Side-chain replacements in a nanobody against RsfS

The target is RsfS, a ribosomal silencing factor from Actinomycetes. The site spans strands and helices rich in aromatic side chains. All structures and binding effects described here come from computation, and none is measured.

Target sequence: MTASETAKTLAFSAAQAAADKKAFAINLRDVTSKIALTDVFVIVSASNERQVHAVVDAVEERLIKEHDTRPLRREGKGGEQWVLLDYNEIVVHVFHQEARVFYGLDGLWKDCPEIEFVDQAEAERERRTDTGGDEGGEAR

Starting nanobody: QLQLVESGGGLVQAGGSLRLSCTASGSYYRIGWFRQGPGKEREFVAYIDLDDDSTYYADSVKGRFTISRDNAKNTLYLQMNSLKSEDTAVYYCAAAPPDPLTLAVWGKGTRVTVSS

In silico complex, binder last:
């Protein structure tokens, strides 16, 4: 069993919302081999508590606007160290960078396949640079 | 269910020592301490990995704090020596459960005040 195209579409939108808020260490895992109801974990890091909040808000806003989808549950004991957004088919984990080290989720899920995420804003910048003939207003 | 109860906080003079305790029940693979000083974000202090008993410390506490556990009592300890005023904080015990859908669990915290 592999992650559904619907789950991957949601996961990419969530990941892009996080990237737009400068989240880092963005990692998508196909967890279908280990979890019955969830296909993809989206795991991201933020450098401070305010950025954790901004990333969470951006993910929720984007999934509402683009997919009319709200989380089934939202959890974040202590607030700004780890927020979990459970959309059933995907789960988004937003970590303060220090909490991510403590929880070590990367090690727990190392056997699950990674799903490649490409930051669309960065990809567009690189395509404009590579095409050579396009008129661009910004340096690359 | 994973449940954590901290104790041992109090008022101590700079240069002094204090030992915090955390009684933990349930399943976890990593347990440790965070703290939150006045007007500051919660920050990592130390943890112990239950697989191999390896320990990690924030740079700000290395050499002064020692994390340990007593398996017979299901208790985590933080021995804090050479305390400084910047160690004043609420100290939280935290545990990392192995279940990916079970959130991290935090205790309610215990206050440590270091007077000059």
């Amino acid at each position: 069993m592999t992650a559904s195209e619907t789950a991957k579409t949601l996961a990419f939108s969530a990941a892009q919302a996080a990237a737009d808020k400068k989240a880092f260490a963005i990692n998508l895992r196909d967890v279908t081999s280990k979890i019955a109801l969830t296909d993809v974990f989206v795991i991201v890091s933020a450098s401070n508590e305010r950025q954790v909040h901004a990333v969470v808000d951006a993910v929720e806003e984007r999934l509402i606007k683009e997919h009319d989808t709200r989380p089934l549950r939202r959890e974040g004991k202590g607030g700004e160290q780890w927020v979990l957004l459970d959309y059933n088919e995907i789960v988004v984990h937003v970590f303060h960078q220090e909490a991510r080290v403590f929880y070590g989720l990367d090690g727990l899920w190392k056997d699950c396949p990674e799903i490649e995420f490409v930051d669309q804003a960065e990809a567009e910048r690189e395509r404009r640079t590579d095409t050579g003939g396009d008129e661009g207003g910004e340096a690359r | 269910q994973l449940q954590l109860v901290e104790s041992g906080g109090g008022l101590v003079q700079a240069g002094g020592s204090l030992r915090l305790s955390c009684t933990a029940s349930g399943s976890y693979y990593r347990i440790g301490w965070f703290r939150q000083g006045p007007g500051k974000e919660r920050e990592f202090v130390a943890y112990i990995d239950l697989d191999d008993d390896s320990t990690y410390y924030a740079d700000s506490v290395k050499g002064r704090f020692t994390i340990s556990r007593d398996n017979a009592k299901n208790t985590l300890y933080l021995q804090m020596n050479s305390l400084k005023s910047e160690d004043t904080a609420v100290y939280y015990c935290a545990a990392a459960p192995p279940d990916p859908l079970t959130l991290a669990v935090w205790g309610k915290g215990t206050r440590v005040t270091v007077s000059s």

Numbering is sequential along each chain, without an antibody scheme. Each variant is made from the running best, initially the starting nanobody, and compared with it.

Is the variant with alanine 96 to valine and proline 100 to phenylalanine predicted to bind worse? Binder Ala96 rests against target Phe102 and Tyr103, and binder Pro100 against target Ile35, Phe41 and Trp109.

Result: Yes, worse. No reliable pose emerges, so new contacts are unknown, but either larger side chain may crowd its aromatic neighbours.

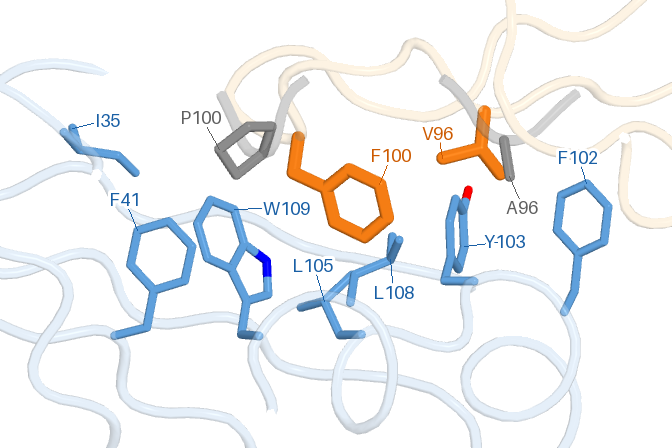
Alanine 96 to valine and proline 100 to phenylalanine, old side chains gray and new orange, with target Phe41, Phe102, Tyr103 and Trp109 in blue. In every panel, a dashed line is a polar contact in that particular model; only those that persist from model to model count as bonds in the text.

Is arginine 30 to methionine, with glycine 32 to isoleucine, expected to harm or help the complex? Binder Arg30 lies against target Phe102 and hydrogen-bonds to the target backbone at Val101 and Phe102. Binder Gly32 only grazes that phenylalanine.

Result: Very harmful, leaving the binder's placement uncertain. Methionine cannot donate arginine's hydrogen bonds and isoleucine adds bulk, so either could be responsible.

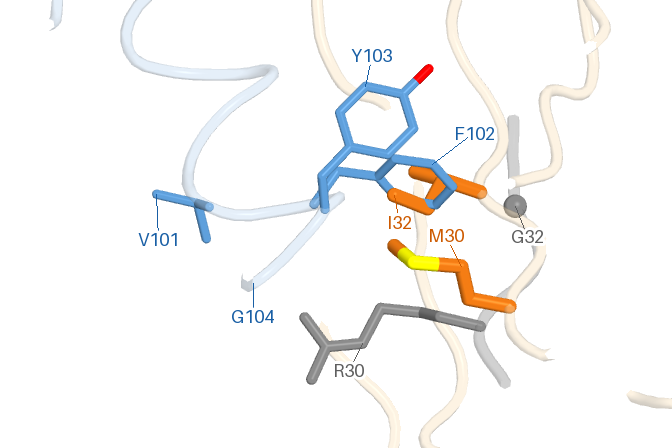
Arginine 30 to methionine and glycine 32 to isoleucine, overlaid on the earlier pose beside target Val101 and Phe102.

Is affinity likely to rise or fall with tyrosine 47 to leucine and alanine 96 to tyrosine? Both original residues contact target Phe102, and the alanine also meets target Tyr103.

Result: Likely to fall sharply. No convincing complex forms, perhaps because one ring is lost and another is added where little room exists.

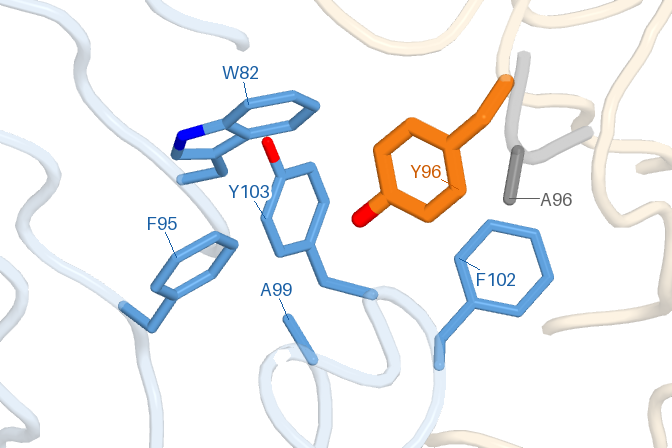
Alanine 96 to tyrosine, with target Trp82, Phe102 and Tyr103.

Is predicted binding weaker with arginine 30 to alanine and alanine 104 to proline? The arginine holds the target backbone at Val101 and Phe102, while binder Ala104 sits against target Trp82 and Tyr103.

Result: Yes, weaker, with no dependable pose. Alanine lacks arginine's reach and side-chain donors, and proline may distort the binder's loop.

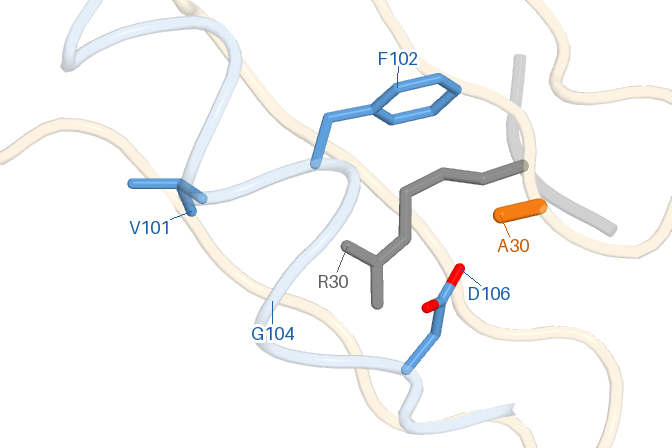
Arginine 30 to alanine, with target Val101 and Phe102.

Does arginine 30 to tryptophan, with alanine 95 to valine, harm or help the modelled complex? The arginine hydrogen-bonds to target Val101 and Phe102, and binder Ala95 just brushes the latter.

Result: It does great harm, and the pose is unresolved. A rigid ring probably cannot reproduce arginine's hydrogen bonds, though valine may contribute.

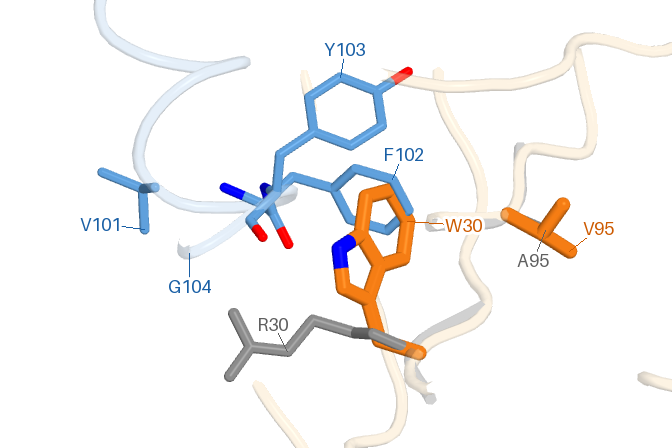
Arginine 30 to tryptophan and alanine 95 to valine, overlaid on the earlier pose near target Val101, Phe102 and Tyr103.

Is the variant with proline 100 to threonine and leucine 101 to tyrosine likely to gain or lose affinity? The proline touches target Ile35, Phe41 and Trp109. Binder Leu101 touches target Phe41 and Val91, and its backbone hydrogen-bonds to target Arg73.

Result: Likely to lose a great deal. Contacts cannot be assigned, but this hydrophobic patch may tolerate added hydroxyls or altered shapes poorly.

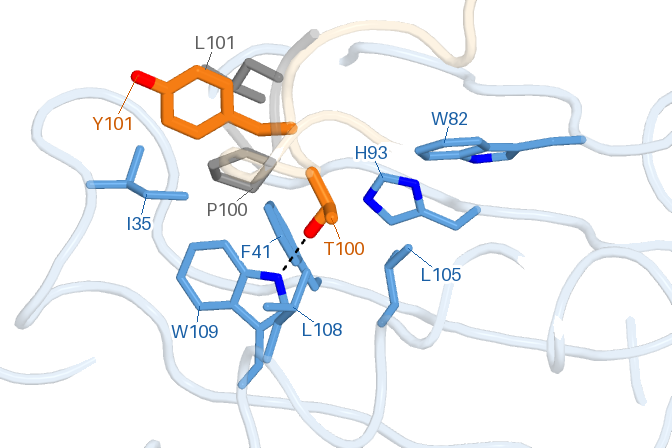
Proline 100 to threonine and leucine 101 to tyrosine, with target Ile35, Phe41 and Trp109.

Are tyrosine 47 to methionine and alanine 95 to serine predicted to worsen binding? Binder Tyr47 presses against target Phe102, which the alanine scarcely reaches.

Result: Yes, greatly, and no clear pose remains. Flexible methionine may be a poor substitute for a flat ring, although serine's effect cannot be separated.

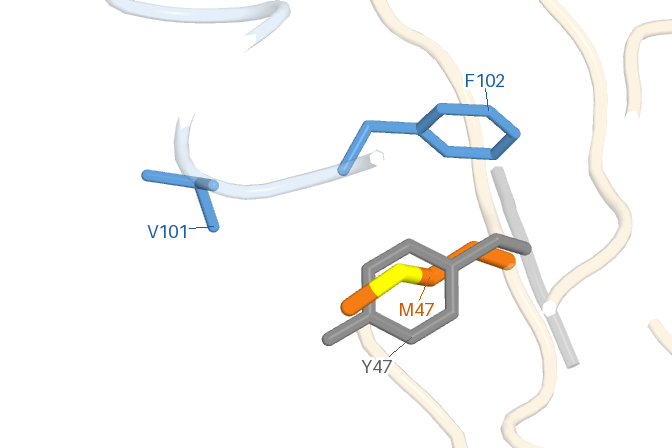
Tyrosine 47 to methionine, with target Val101 and Phe102.

Are alanine 94 to tryptophan and leucine 101 to tyrosine harmful or helpful to the computed complex? Binder Ala94 contacts target Phe102, and the leucine contacts target Phe41 and Val91.

Result: Very harmful. The binder cannot be placed reliably, possibly because one or both rings overfill the available space.

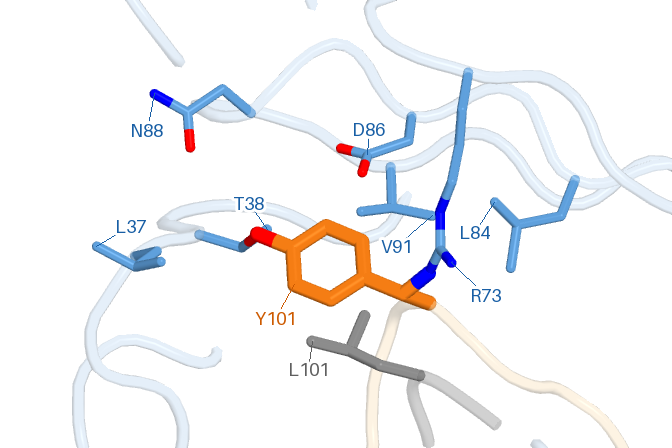
Leucine 101 to tyrosine, with target Arg73, Leu84 and Val91.

Is affinity expected to grow or shrink with tyrosine 47 to glutamine and proline 100 to tryptophan? The tyrosine meets target Phe102, and the proline meets target Ile35, Phe41 and Trp109.

Result: Expected to shrink greatly, with no settled pose. Polar glutamine may cover the target's ring poorly, and tryptophan may be too large.

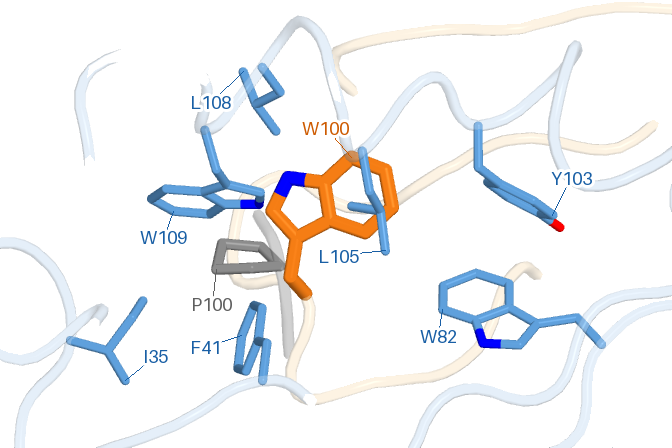
Proline 100 to tryptophan, with target Ile35, Phe41 and Trp109.

Is the variant with tyrosine 29 to arginine and proline 97 to arginine predicted to bind worse? Binder Tyr29 hydrogen-bonds to the backbone of target Tyr103 and leans on target Leu108. Binder Pro97 makes no consistent target contact.

Result: No, better, and it becomes the running best. Binder Arg29 keeps tyrosine's contacts, as suits a long side chain tipped with hydrogen-bond donors, while binder Arg97 finds no steady partner. Binder Leu103 gains contact with target Tyr103 and loses it with target Glu75. That more hydrophobic pairing may help, but the contacts do not show which replacement matters.

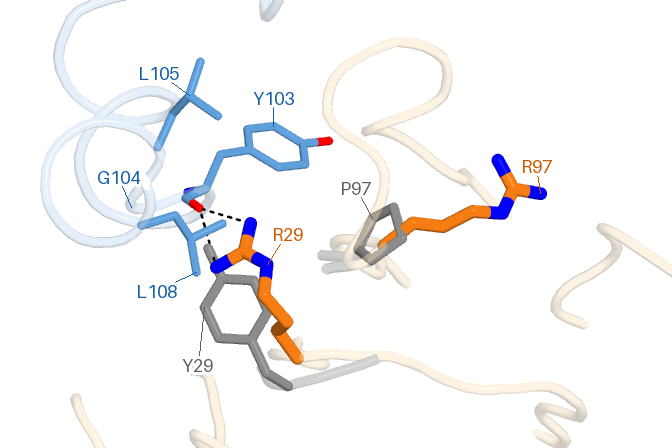
Tyrosine 29 to arginine and proline 97 to arginine, with target Tyr103 and Leu108.

Do proline 98 to tyrosine and threonine 102 to serine harm or help the modelled complex? Binder Pro98 skims target Leu108, and binder Thr102 skims target Arg73 and Trp82.

Result: They help, and both join the running best. Binder Tyr98 still only brushes target Leu108, and binder Ser102 lightly touches target Glu75 and Trp82. These faint contacts do not explain the gain.

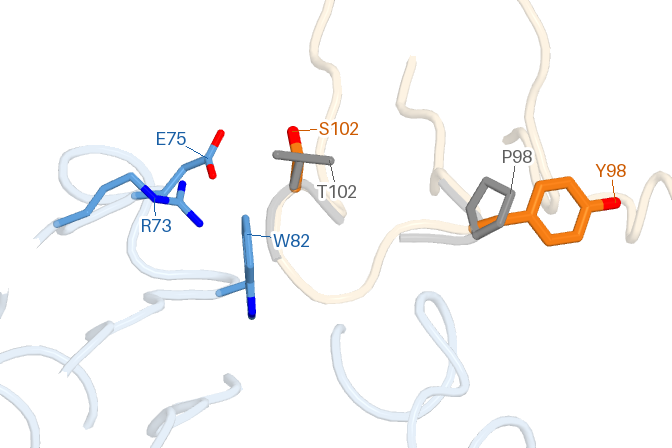
Proline 98 to tyrosine and threonine 102 to serine, with target Arg73, Glu75 and Trp82.

Is affinity likely to rise or fall with alanine 96 to proline and alanine 104 to proline? Both alanines contact target Tyr103, the first also meeting target Phe102 and the second target Trp82.

Result: Likely to fall steeply, with no trustworthy pose. Proline restricts the backbone and removes its amide hydrogen, which could misshape the loop.

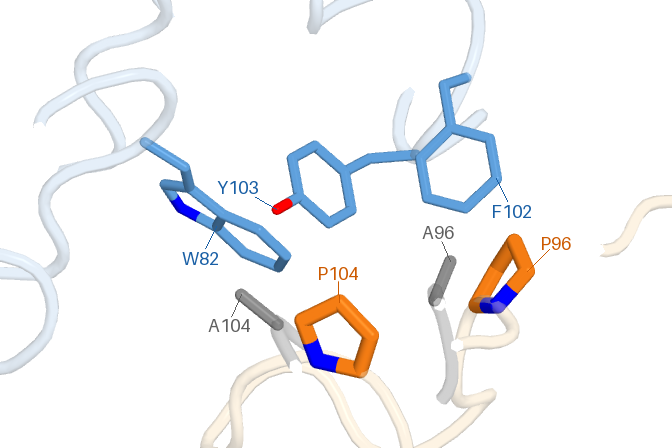
Alanine 96 to proline and alanine 104 to proline, with target Trp82, Phe102 and Tyr103.

Is predicted binding worse with alanine 95 to methionine and proline 100 to phenylalanine? The alanine now grazes target Phe102 and Tyr103, and the proline sits against target Phe41 and Trp109.

Result: Yes, far worse, and the pose is uncertain. Added bulk at either position may keep the loop from seating.

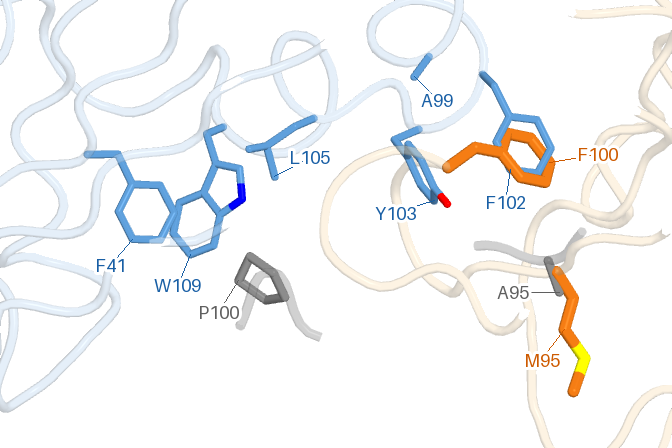
Alanine 95 to methionine and proline 100 to phenylalanine, overlaid on the earlier pose with target Phe41, Phe102 and Trp109.

Are serine 102 to tyrosine and alanine 104 to tyrosine expected to be harmful or helpful? The serine hardly reaches target Glu75 and Trp82, while the alanine nestles against target Trp82 and Tyr103.

Result: Very harmful, with no credible placement. A ring may not fit where alanine's methyl group does, though the other tyrosine could also interfere.

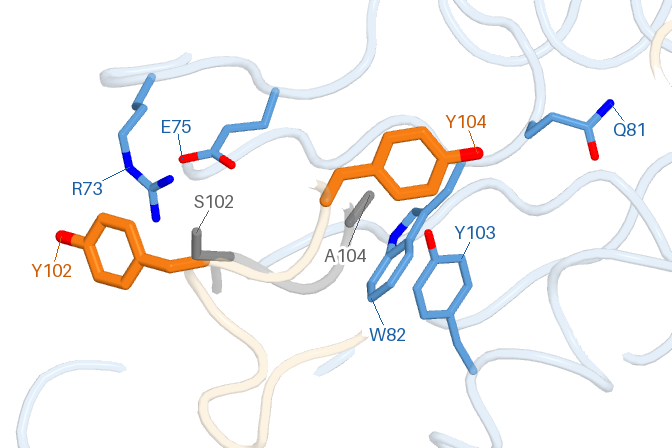
Serine 102 to tyrosine and alanine 104 to tyrosine, with target Glu75, Trp82 and Tyr103.

Is the variant with tyrosine 47 to lysine and leucine 103 to lysine likely to gain or lose affinity? The tyrosine contacts target Phe102, and the leucine lies among target Trp82, Phe95 and Tyr103.

Result: Likely to lose heavily. No firm pose appears, plausibly because burying charge among aromatic rings costs too much hydration.

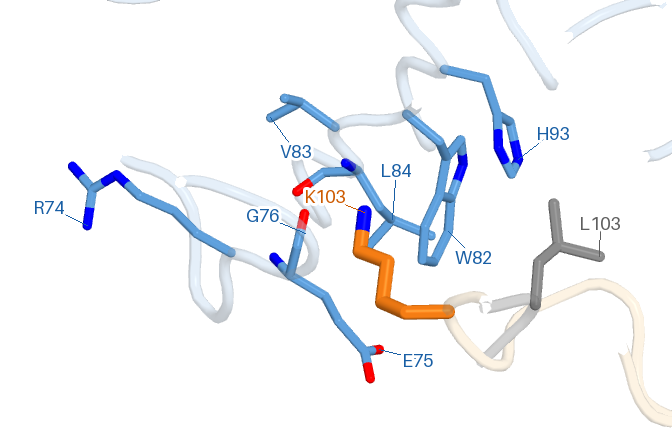
Leucine 103 to lysine, overlaid on the earlier pose with target Glu75, Trp82 and Leu84.

The overall best carries tyrosine 29 to arginine, proline 97 to arginine, proline 98 to tyrosine and threonine 102 to serine. It is predicted to be far better than the start, with moderate confidence in its interface.

Final nanobody: QLQLVESGGGLVQAGGSLRLSCTASGSYRRIGWFRQGPGKEREFVAYIDLDDDSTYYADSVKGRFTISRDNAKNTLYLQMNSLKSEDTAVYYCAAARYDPLSLAVWGKGTRVTVSS

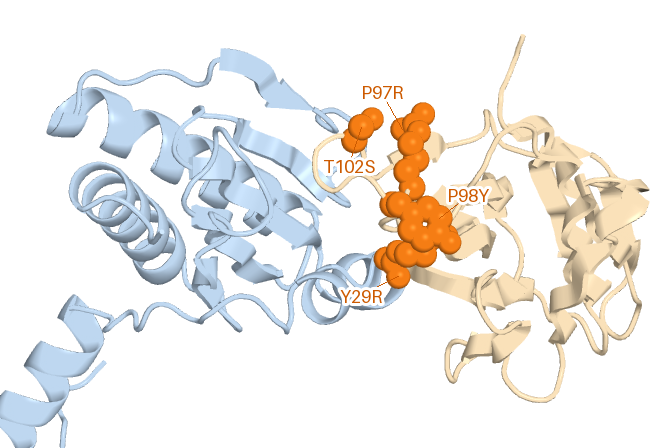
The final complex, target pale blue and binder pale orange, with side chains that differ from the start as orange spheres.

The predictions favor surrounding target Phe102 with the binder's aromatic Phe34 and Tyr47, small Ala94 and Ala96, and Arg30, which hydrogen-bonds to the target backbone. They favor compact, nonpolar binder Pro100 and Leu101 against target Phe41, and hydrophobic binder Leu103 and small Ala104 against target Trp82 and Tyr103. Binder Glu41, Arg42 and Phe44, never varied, add hydrogen bonds around target Glu49, Gln81 and Glu98.

The favored replacements preserve existing contacts, as at binder position 29, or fall where contact is faint or absent, as at 97, 98 and 102. Since replacements come in pairs, each single-position preference is an inference. With that caution, the predictions advise against removing the binder's Arg30, Tyr47, Pro100 or Leu101, enlarging its small residues at 32, 94 to 96 and 104, putting proline at 96 or 104, or placing lysine at 47 or 103.